# Mutating a minibinder against chorismate mutase

The target is chorismate mutase from the Bacteroidota/Chlorobiota group, possibly a single domain of it.

Target sequence: MSGIEELRRRIDEIDIALTRLLNERAHVAQQIGRHKVGDRLPVYDPVREEEIIRNVIAANKGPLPEQAIKRLFERIMDEIRSVERLAMQDDTKGSER

Starting binder: QSLNLSPSEKRKVLEILLIKSKEMIERVKDNPILKLYMEMLYKKVLKIYSEKKPEEITQDEVRSLGRIYRNLVEDVKEEEERQAKERAQ

Co-folded model of the target and the binder:
């Protein structure tokens, strides 16, 4: 097995782990969205999103630069918010499993 | 290609965001949370617009503020759709 093939296998494993974590985050966001329905809260919370960005920037040890982390997490939040919005609009949420 | 705005284009985008967010504040005056969030955006944009020279405004600032605006507008539209459904009942 070549050195490049081994490194590509390591990337594949990392990508699978990232996918799992993103979906775990999406499941938590769905739960948050369901609580917001009862309180008629807006889905987008810019105060919380600023807090999240501060947290992940503080946790970042590189090699990704700060602005890359910010843009990646903004995209993650935007995509997962779409999942949260759908869960909040579903009139049959969870009752027909 | 369109990601590299000139200093004057960046300042113009901020000006547009001021106008649009001010309009949205009026549209959501009956929803205190959405009004507060839109006012926060308005104040952020105004601070940059008034304190920075065009060449000091970064591409990332413009992109980030535009993103916040679009996300807030999405909530405004959903709120308006919800109110319209309640009136139709």
């Amino acid at each position: 097995m070549s050195g490049i093939e081994e490194l590509r296998r390591r990337i594949d494993e990392i990508d699978i782990a990232l996918t799992r974590l993103l979906n775990e985050r999406a499941h938590v966001a769905q739960q948050i969205g369901r609580h917001k329905v009862g309180d008629r809260l807006p889905v987008y919370d810019p105060v919380r999103e600023e807090e999240i960005i501060r947290n992940v920037i503080a946790a970042n040890k590189g090699p990704l630069p700060e602005q890359a982390i910010k843009r990646l997490f903004e995209r993650i939040m935007d995509e997962i918010r779409s999942v949260e919005r759908l869960a909040m609009q579903d009139d049959t949420k969870g009752s027909e499993r | 290609q369109s990601l590299n705005l000139s200093p004057s284009e960046k300042r113009k985008v901020l000006e547009i965001l001021l106008i649009k967010s001010k309009e949205m504040i009026e549209r959501v005056k009956d929803n205190p949370i959405l009004k507060l969030y839109m006012e926060m955006l308005y104040k952020k944009v105004l601070k940059i617009y008034s304190e920075k020279k065009p060449e000091e405004i970064t591409q990332d600032e413009v992109r980030s503020l535009g993103r916040i605006y679009r996300n807030l507008v999405e909530d405004v539209k959903e709120e308006e759709e919800r109110q319209a459904k309640e009136r139709a009942q």

All structures and binding outcomes here are computed predictions, not measurements.

## Round 1

With alanine in place of Arg63 and aspartate in place of Glu78, both on helix 3, the binder ranks worse than the starting design, our baseline. Arg63 lies against target Arg71 and forms a salt bridge with target Glu74; alanine reaches neither. Asp78 still pairs with target Arg85 but packs less closely. Either loss could matter.

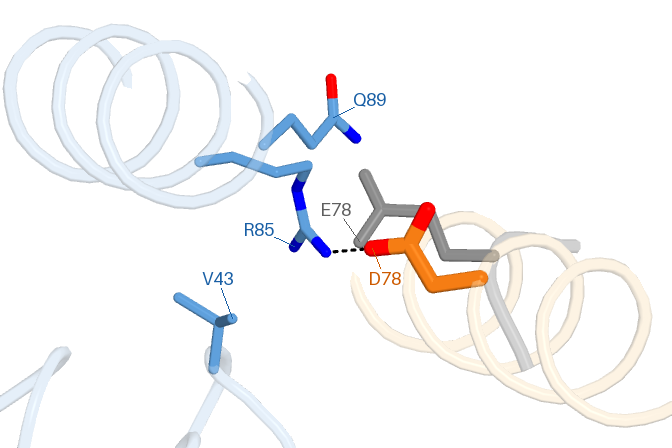
Aspartate (new, orange) in place of Glu78 (old, gray), with target Val43, Arg85 and Gln89 (blue). The close-ups each come from a single predicted structure, whose polar contacts are dashed; the text counts only contacts that most of the models share.

## Round 2

Asparagine in place of Ser64 and aspartate in place of Asn71 make a far poorer predicted binder. Position 64 only grazes the target. Asn71, however, rests on target Tyr44 and hydrogen-bonds to target Asp78 and Arg81. Aspartate trades this for salt bridges to target Arg81 and Arg85, perhaps bringing negative charge too near Asp78.

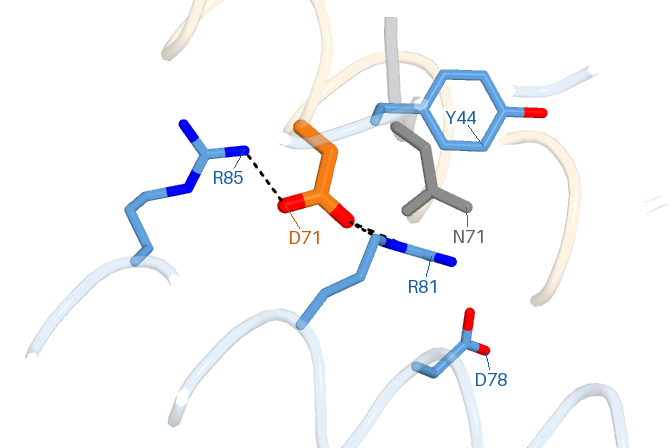
Aspartate in place of Asn71, with target Tyr44, Asp78, Arg81 and Arg85.

## Round 3

With phenylalanine in place of Ile33 and isoleucine in place of Arg63, predicted affinity decreases. On helix 2, the larger Phe33 reaches target Leu41 as well as Pro42. Ile63 gives up the arginine's contacts, which may outweigh that gain.

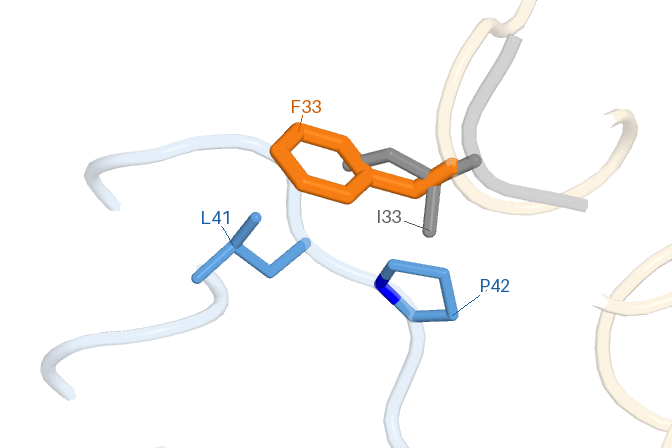
Phenylalanine in place of Ile33, beside target Leu41 and Pro42.

## Round 4

Lysine in place of Met40, with glutamine in place of Asp60, ranks worse. Lysine keeps methionine's contact with target Val47, but brings a charge to a nonpolar neighbour. Gln60 leans on target Gln67 instead of pairing with target Lys70.

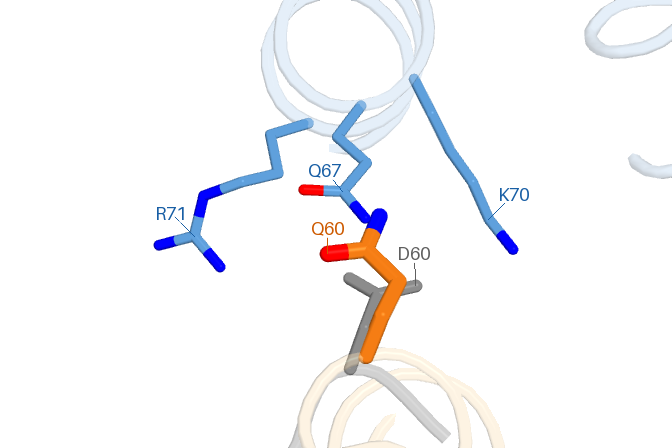
Glutamine in place of Asp60, with target Gln67, Lys70 and Arg71.

## Round 5

Serine in place of Asp60 and valine in place of Asn71 decrease predicted affinity sharply. The binder cannot be placed reliably, so we have only the old contacts to go on. Serine cannot form the salt bridge to target Lys70, nor valine the hydrogen bonds to target Asp78 and Arg81.

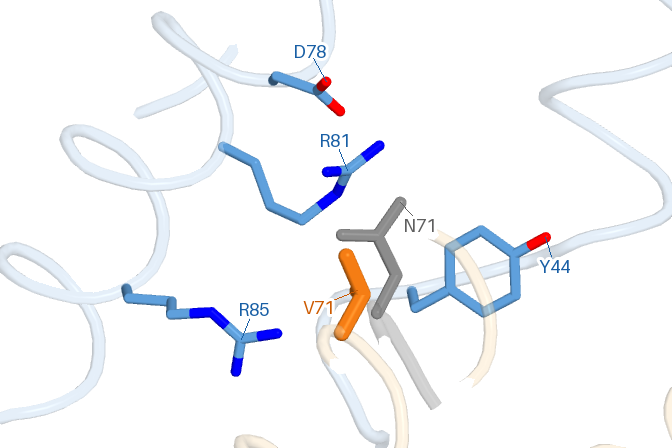
Valine in place of Asn71, with target Tyr44, Asp78, Arg81 and Arg85.

## Round 6

With leucine in place of Tyr37 and tyrosine in place of Asp75, the design ranks far worse, and its docking is uncertain. In the baseline, Tyr37 covers target Pro42, Asp45 and Pro46. Asp75 hydrogen-bonds to the target's loop backbone at Val43 and Tyr44 and pairs with its Arg85. A bulky ring may not fit there.

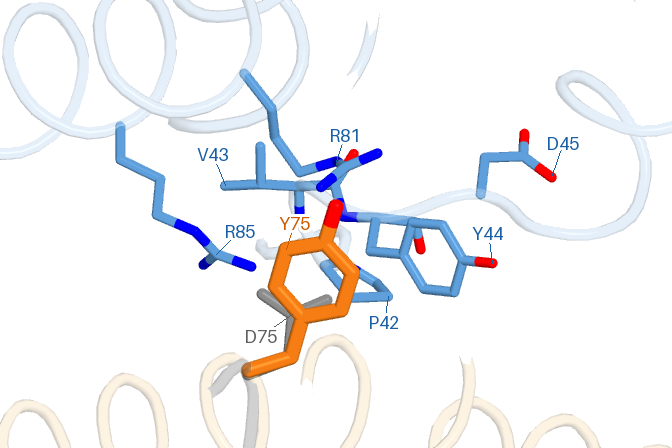
Tyrosine in place of Asp75, overlaid on the baseline pose, with target Val43, Tyr44 and Arg85.

## Round 7

Leucine in place of Ile68 and proline in place of Glu74 leave predicted affinity about unchanged, and neither is kept. Leu68 retains target Tyr44 and adds Pro46, while Pro74 loses a salt bridge to target Arg85. The effects may cancel, although proline usually strains a helix.

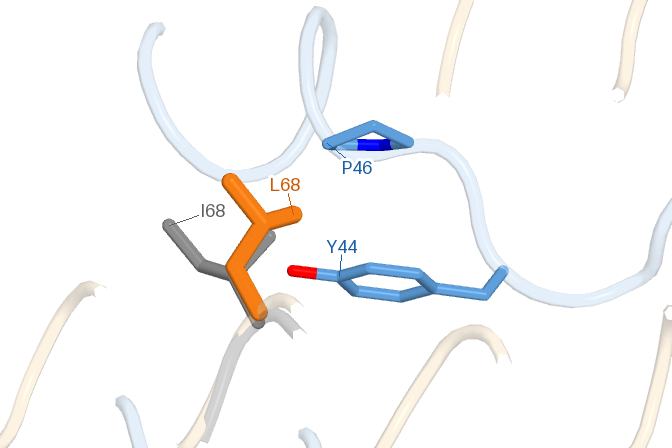
Leucine in place of Ile68, beside target Tyr44 and Pro46.

## Round 8

Glycine in place of Arg63, with methionine in place of Ile68, ranks about the same, so the baseline stands. The arginine's contacts vanish, but Met68 spans target Tyr44 and Pro46, and binder Met40 gains target Pro46 and Glu50. Extra packing may compensate, or Arg63 may matter less than it seemed.

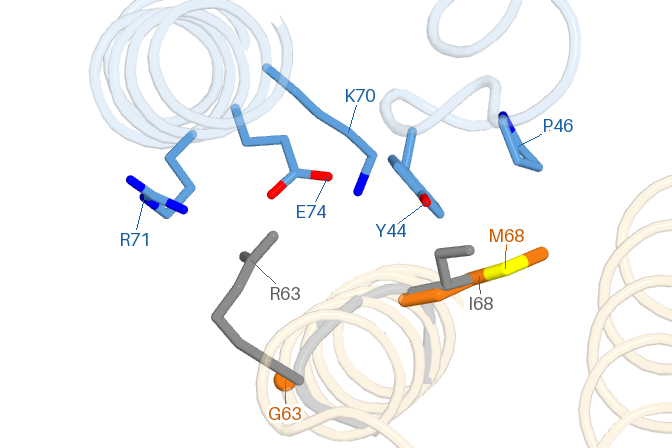
Glycine in place of Arg63 and methionine in place of Ile68, with target Tyr44, Pro46, Arg71 and Glu74.

## Round 9

Tyrosine in place of Ile33 and glutamine in place of Asp75 give a poorer predicted binder. Tyr33 adds target Leu41. Gln75 keeps the backbone hydrogen bonds, while its salt bridge to target Arg85 becomes a hydrogen bond. Binder Leu34 and Tyr37 both lose target Pro42, suggesting that the larger side chains disturb the fit.

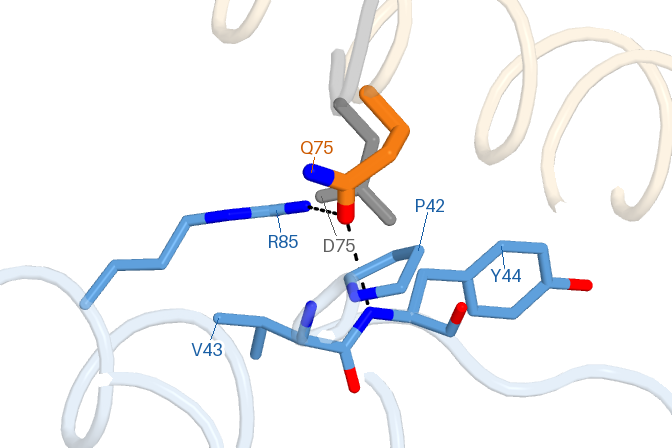
Glutamine in place of Asp75, with target Pro42, Val43, Tyr44 and Arg85.

## Round 10

Putting tryptophan in place of Leu34 and histidine in place of Asn71 decreases predicted affinity. Trp34 still meets target Pro42, and His71 preserves the contacts with target Tyr44, Asp78 and Arg81. The contacts do not explain this result.

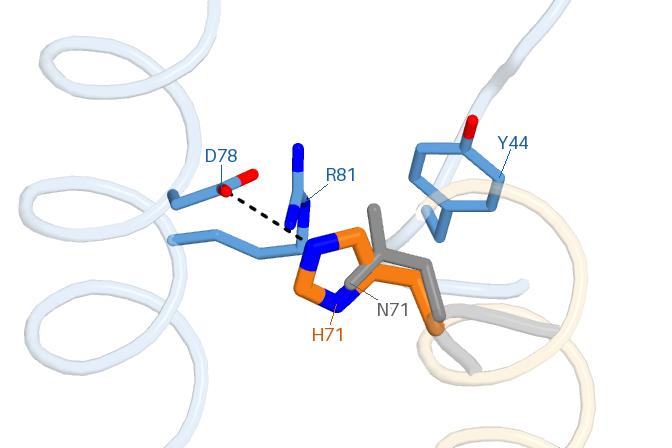
Histidine in place of Asn71, with target Tyr44, Asp78 and Arg81.

## Round 11

Lysine in place of Leu36 and phenylalanine in place of Tyr37 make a better predicted binder, which becomes the baseline. Position 36 stays off the interface. Phe37 covers target Pro42, Asp45 and Pro46 as tyrosine does, so the hydroxyl looks dispensable. Binder Leu72 now reaches target Pro46, and binder Ser64 hydrogen-bonds to target Glu74. Either mutation could be responsible.

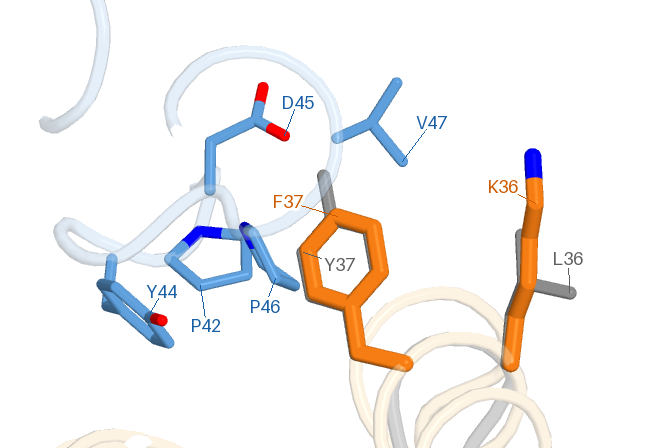
Phenylalanine in place of Tyr37 and lysine in place of Leu36, with target Pro42, Asp45 and Pro46.

## Round 12

Isoleucine in place of Phe37, with glutamate in place of Leu72, ranks far worse and yields no trustworthy complex. Baseline Leu72 sits against target Tyr44 and Pro46. Glutamate would probably bury a charge there, just as isoleucine removes the ring covering the target's prolines.

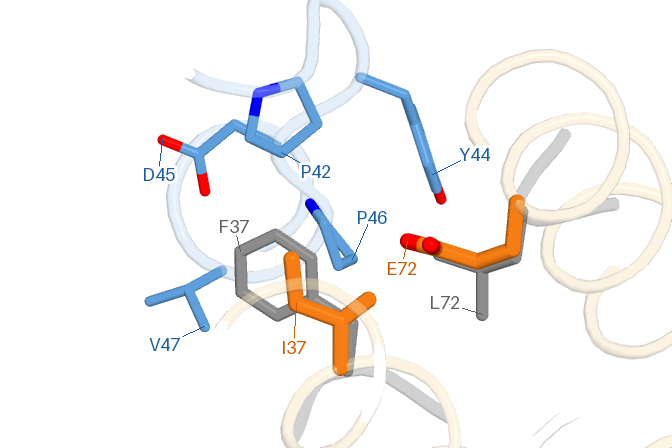
Isoleucine in place of Phe37 and glutamate in place of Leu72, with target Pro42, Tyr44 and Pro46.

## Round 13

With asparagine in place of both Leu72 and Asp75, predicted affinity increases, and both mutations join the baseline. Asn72 keeps target Tyr44 but releases Pro46, which binder Met40 picks up. Asn75 retains the hydrogen bond to the target's Tyr44 backbone, losing the one to Val43 and the salt bridge to Arg85. A neutral amide may be easier to bury against this loop, but the contacts offer no clear explanation.

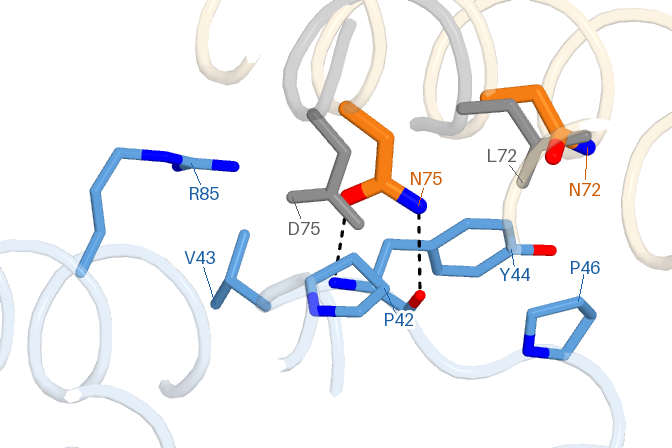
Asparagine in place of Leu72 and Asp75, with target Val43, Tyr44, Pro46 and Arg85.

## Round 14

Methionine in place of Phe37 and tyrosine in place of Glu78 produce a far poorer predicted binder. Methionine touches target Pro42 and Pro46 but misses Asp45 and Val47, which the baseline ring covers. Tyr78 abandons the salt bridge to target Arg85 and merely brushes target Met88.

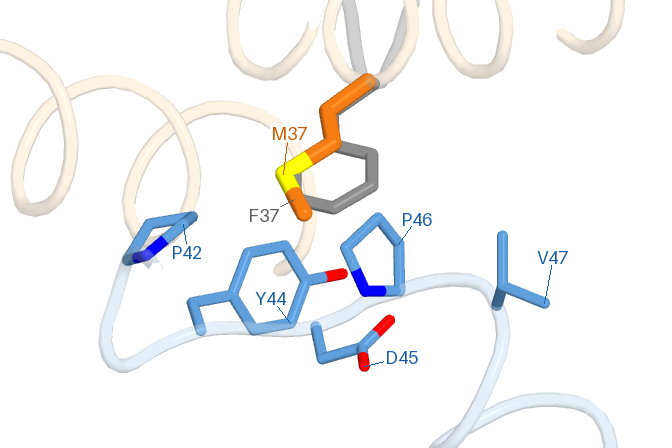
Methionine in place of Phe37, with target Pro42, Asp45, Pro46 and Val47.

## Round 15

With arginine in place of Leu34 and lysine in place of Arg67, predicted affinity decreases steeply, leaving no dependable binding geometry. Baseline Arg67 bridges target Glu49, Glu74 and Asp78, a network that lysine's single amino group probably cannot sustain. Arg34 would also bring charge to the nonpolar contact with target Pro42.

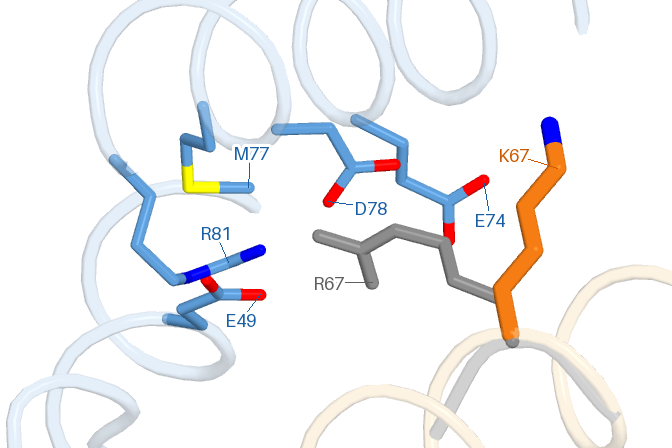
Lysine in place of Arg67, overlaid on the baseline pose, with target Glu49, Glu74 and Asp78.

## Round 16

Glutamate in place of Met24, with leucine in place of Phe37, ranks far worse. Of the ring's target partners, leucine keeps only Pro46, which is the likelier cause. Position 24, on helix 1, has no lasting target contact, though a charge there could unsettle the binder's fold.

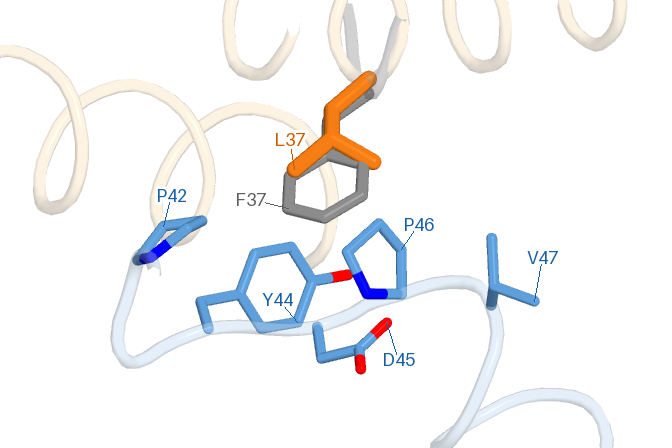
Leucine in place of Phe37, with target Pro42, Asp45, Pro46 and Val47.

## Round 17

Valine in place of Ile33 and proline in place of Asp60 make a poorer predicted binder. Valine still touches target Pro42. Proline forfeits salt bridges to target Lys70 and Arg71, and binder Arg63 loses target Glu74, suggesting that this end of helix 3 loosens.

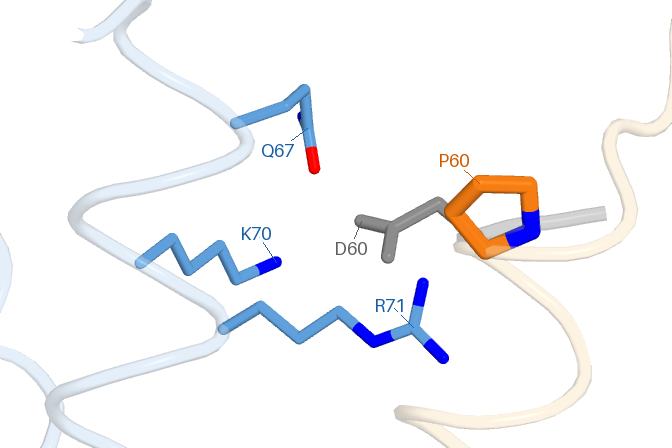
Proline in place of Asp60, with target Gln67, Lys70 and Arg71.

## The final design and what the target wants

The best design is the baseline from round 13, carrying Lys36, Phe37, Asn72 and Asn75. It ranks far better than the start, and its interface is predicted with confidence.

Final binder: QSLNLSPSEKRKVLEILLIKSKEMIERVKDNPILKKFMEMLYKKVLKIYSEKKPEEITQDEVRSLGRIYRNNVENVKEEEERQAKERAQ

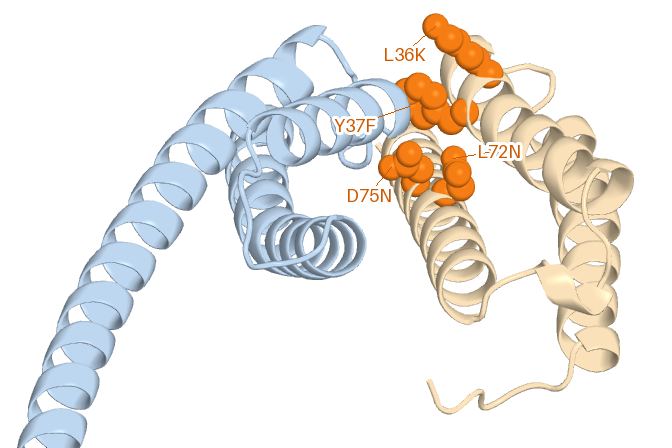
The final complex, with the target pale blue, the binder pale orange and side chains that differ from the start as orange spheres.

Because mutations come in pairs, preferences at single positions are inferences. On binder helix 2, the predictions favor an aromatic ring at 37, lying across target Pro42, Asp45, Pro46 and Val47. Moderately sized nonpolar residues at binder positions 33, 34 and 40 flank it.

On helix 3, they favor small neutral amides at 71, 72 and 75 around target Tyr44, and arginine at 67 facing the target's acidic cluster. Acids at binder positions 60 and 78 complement target Lys70, Arg71 and Arg85. Binder position 68 appears to accept several nonpolar side chains, and Arg63 looks useful but not essential.

The predictions disfavor pairs that put an aliphatic residue at 37, replace Asp60, Arg67 or Asn71, add charge at 34, 40 or 72, or add bulk at 33, 34 or 75. Overall, they seem to reward a close fit to the target's Pro42 to Val47 stretch more than additional salt bridges.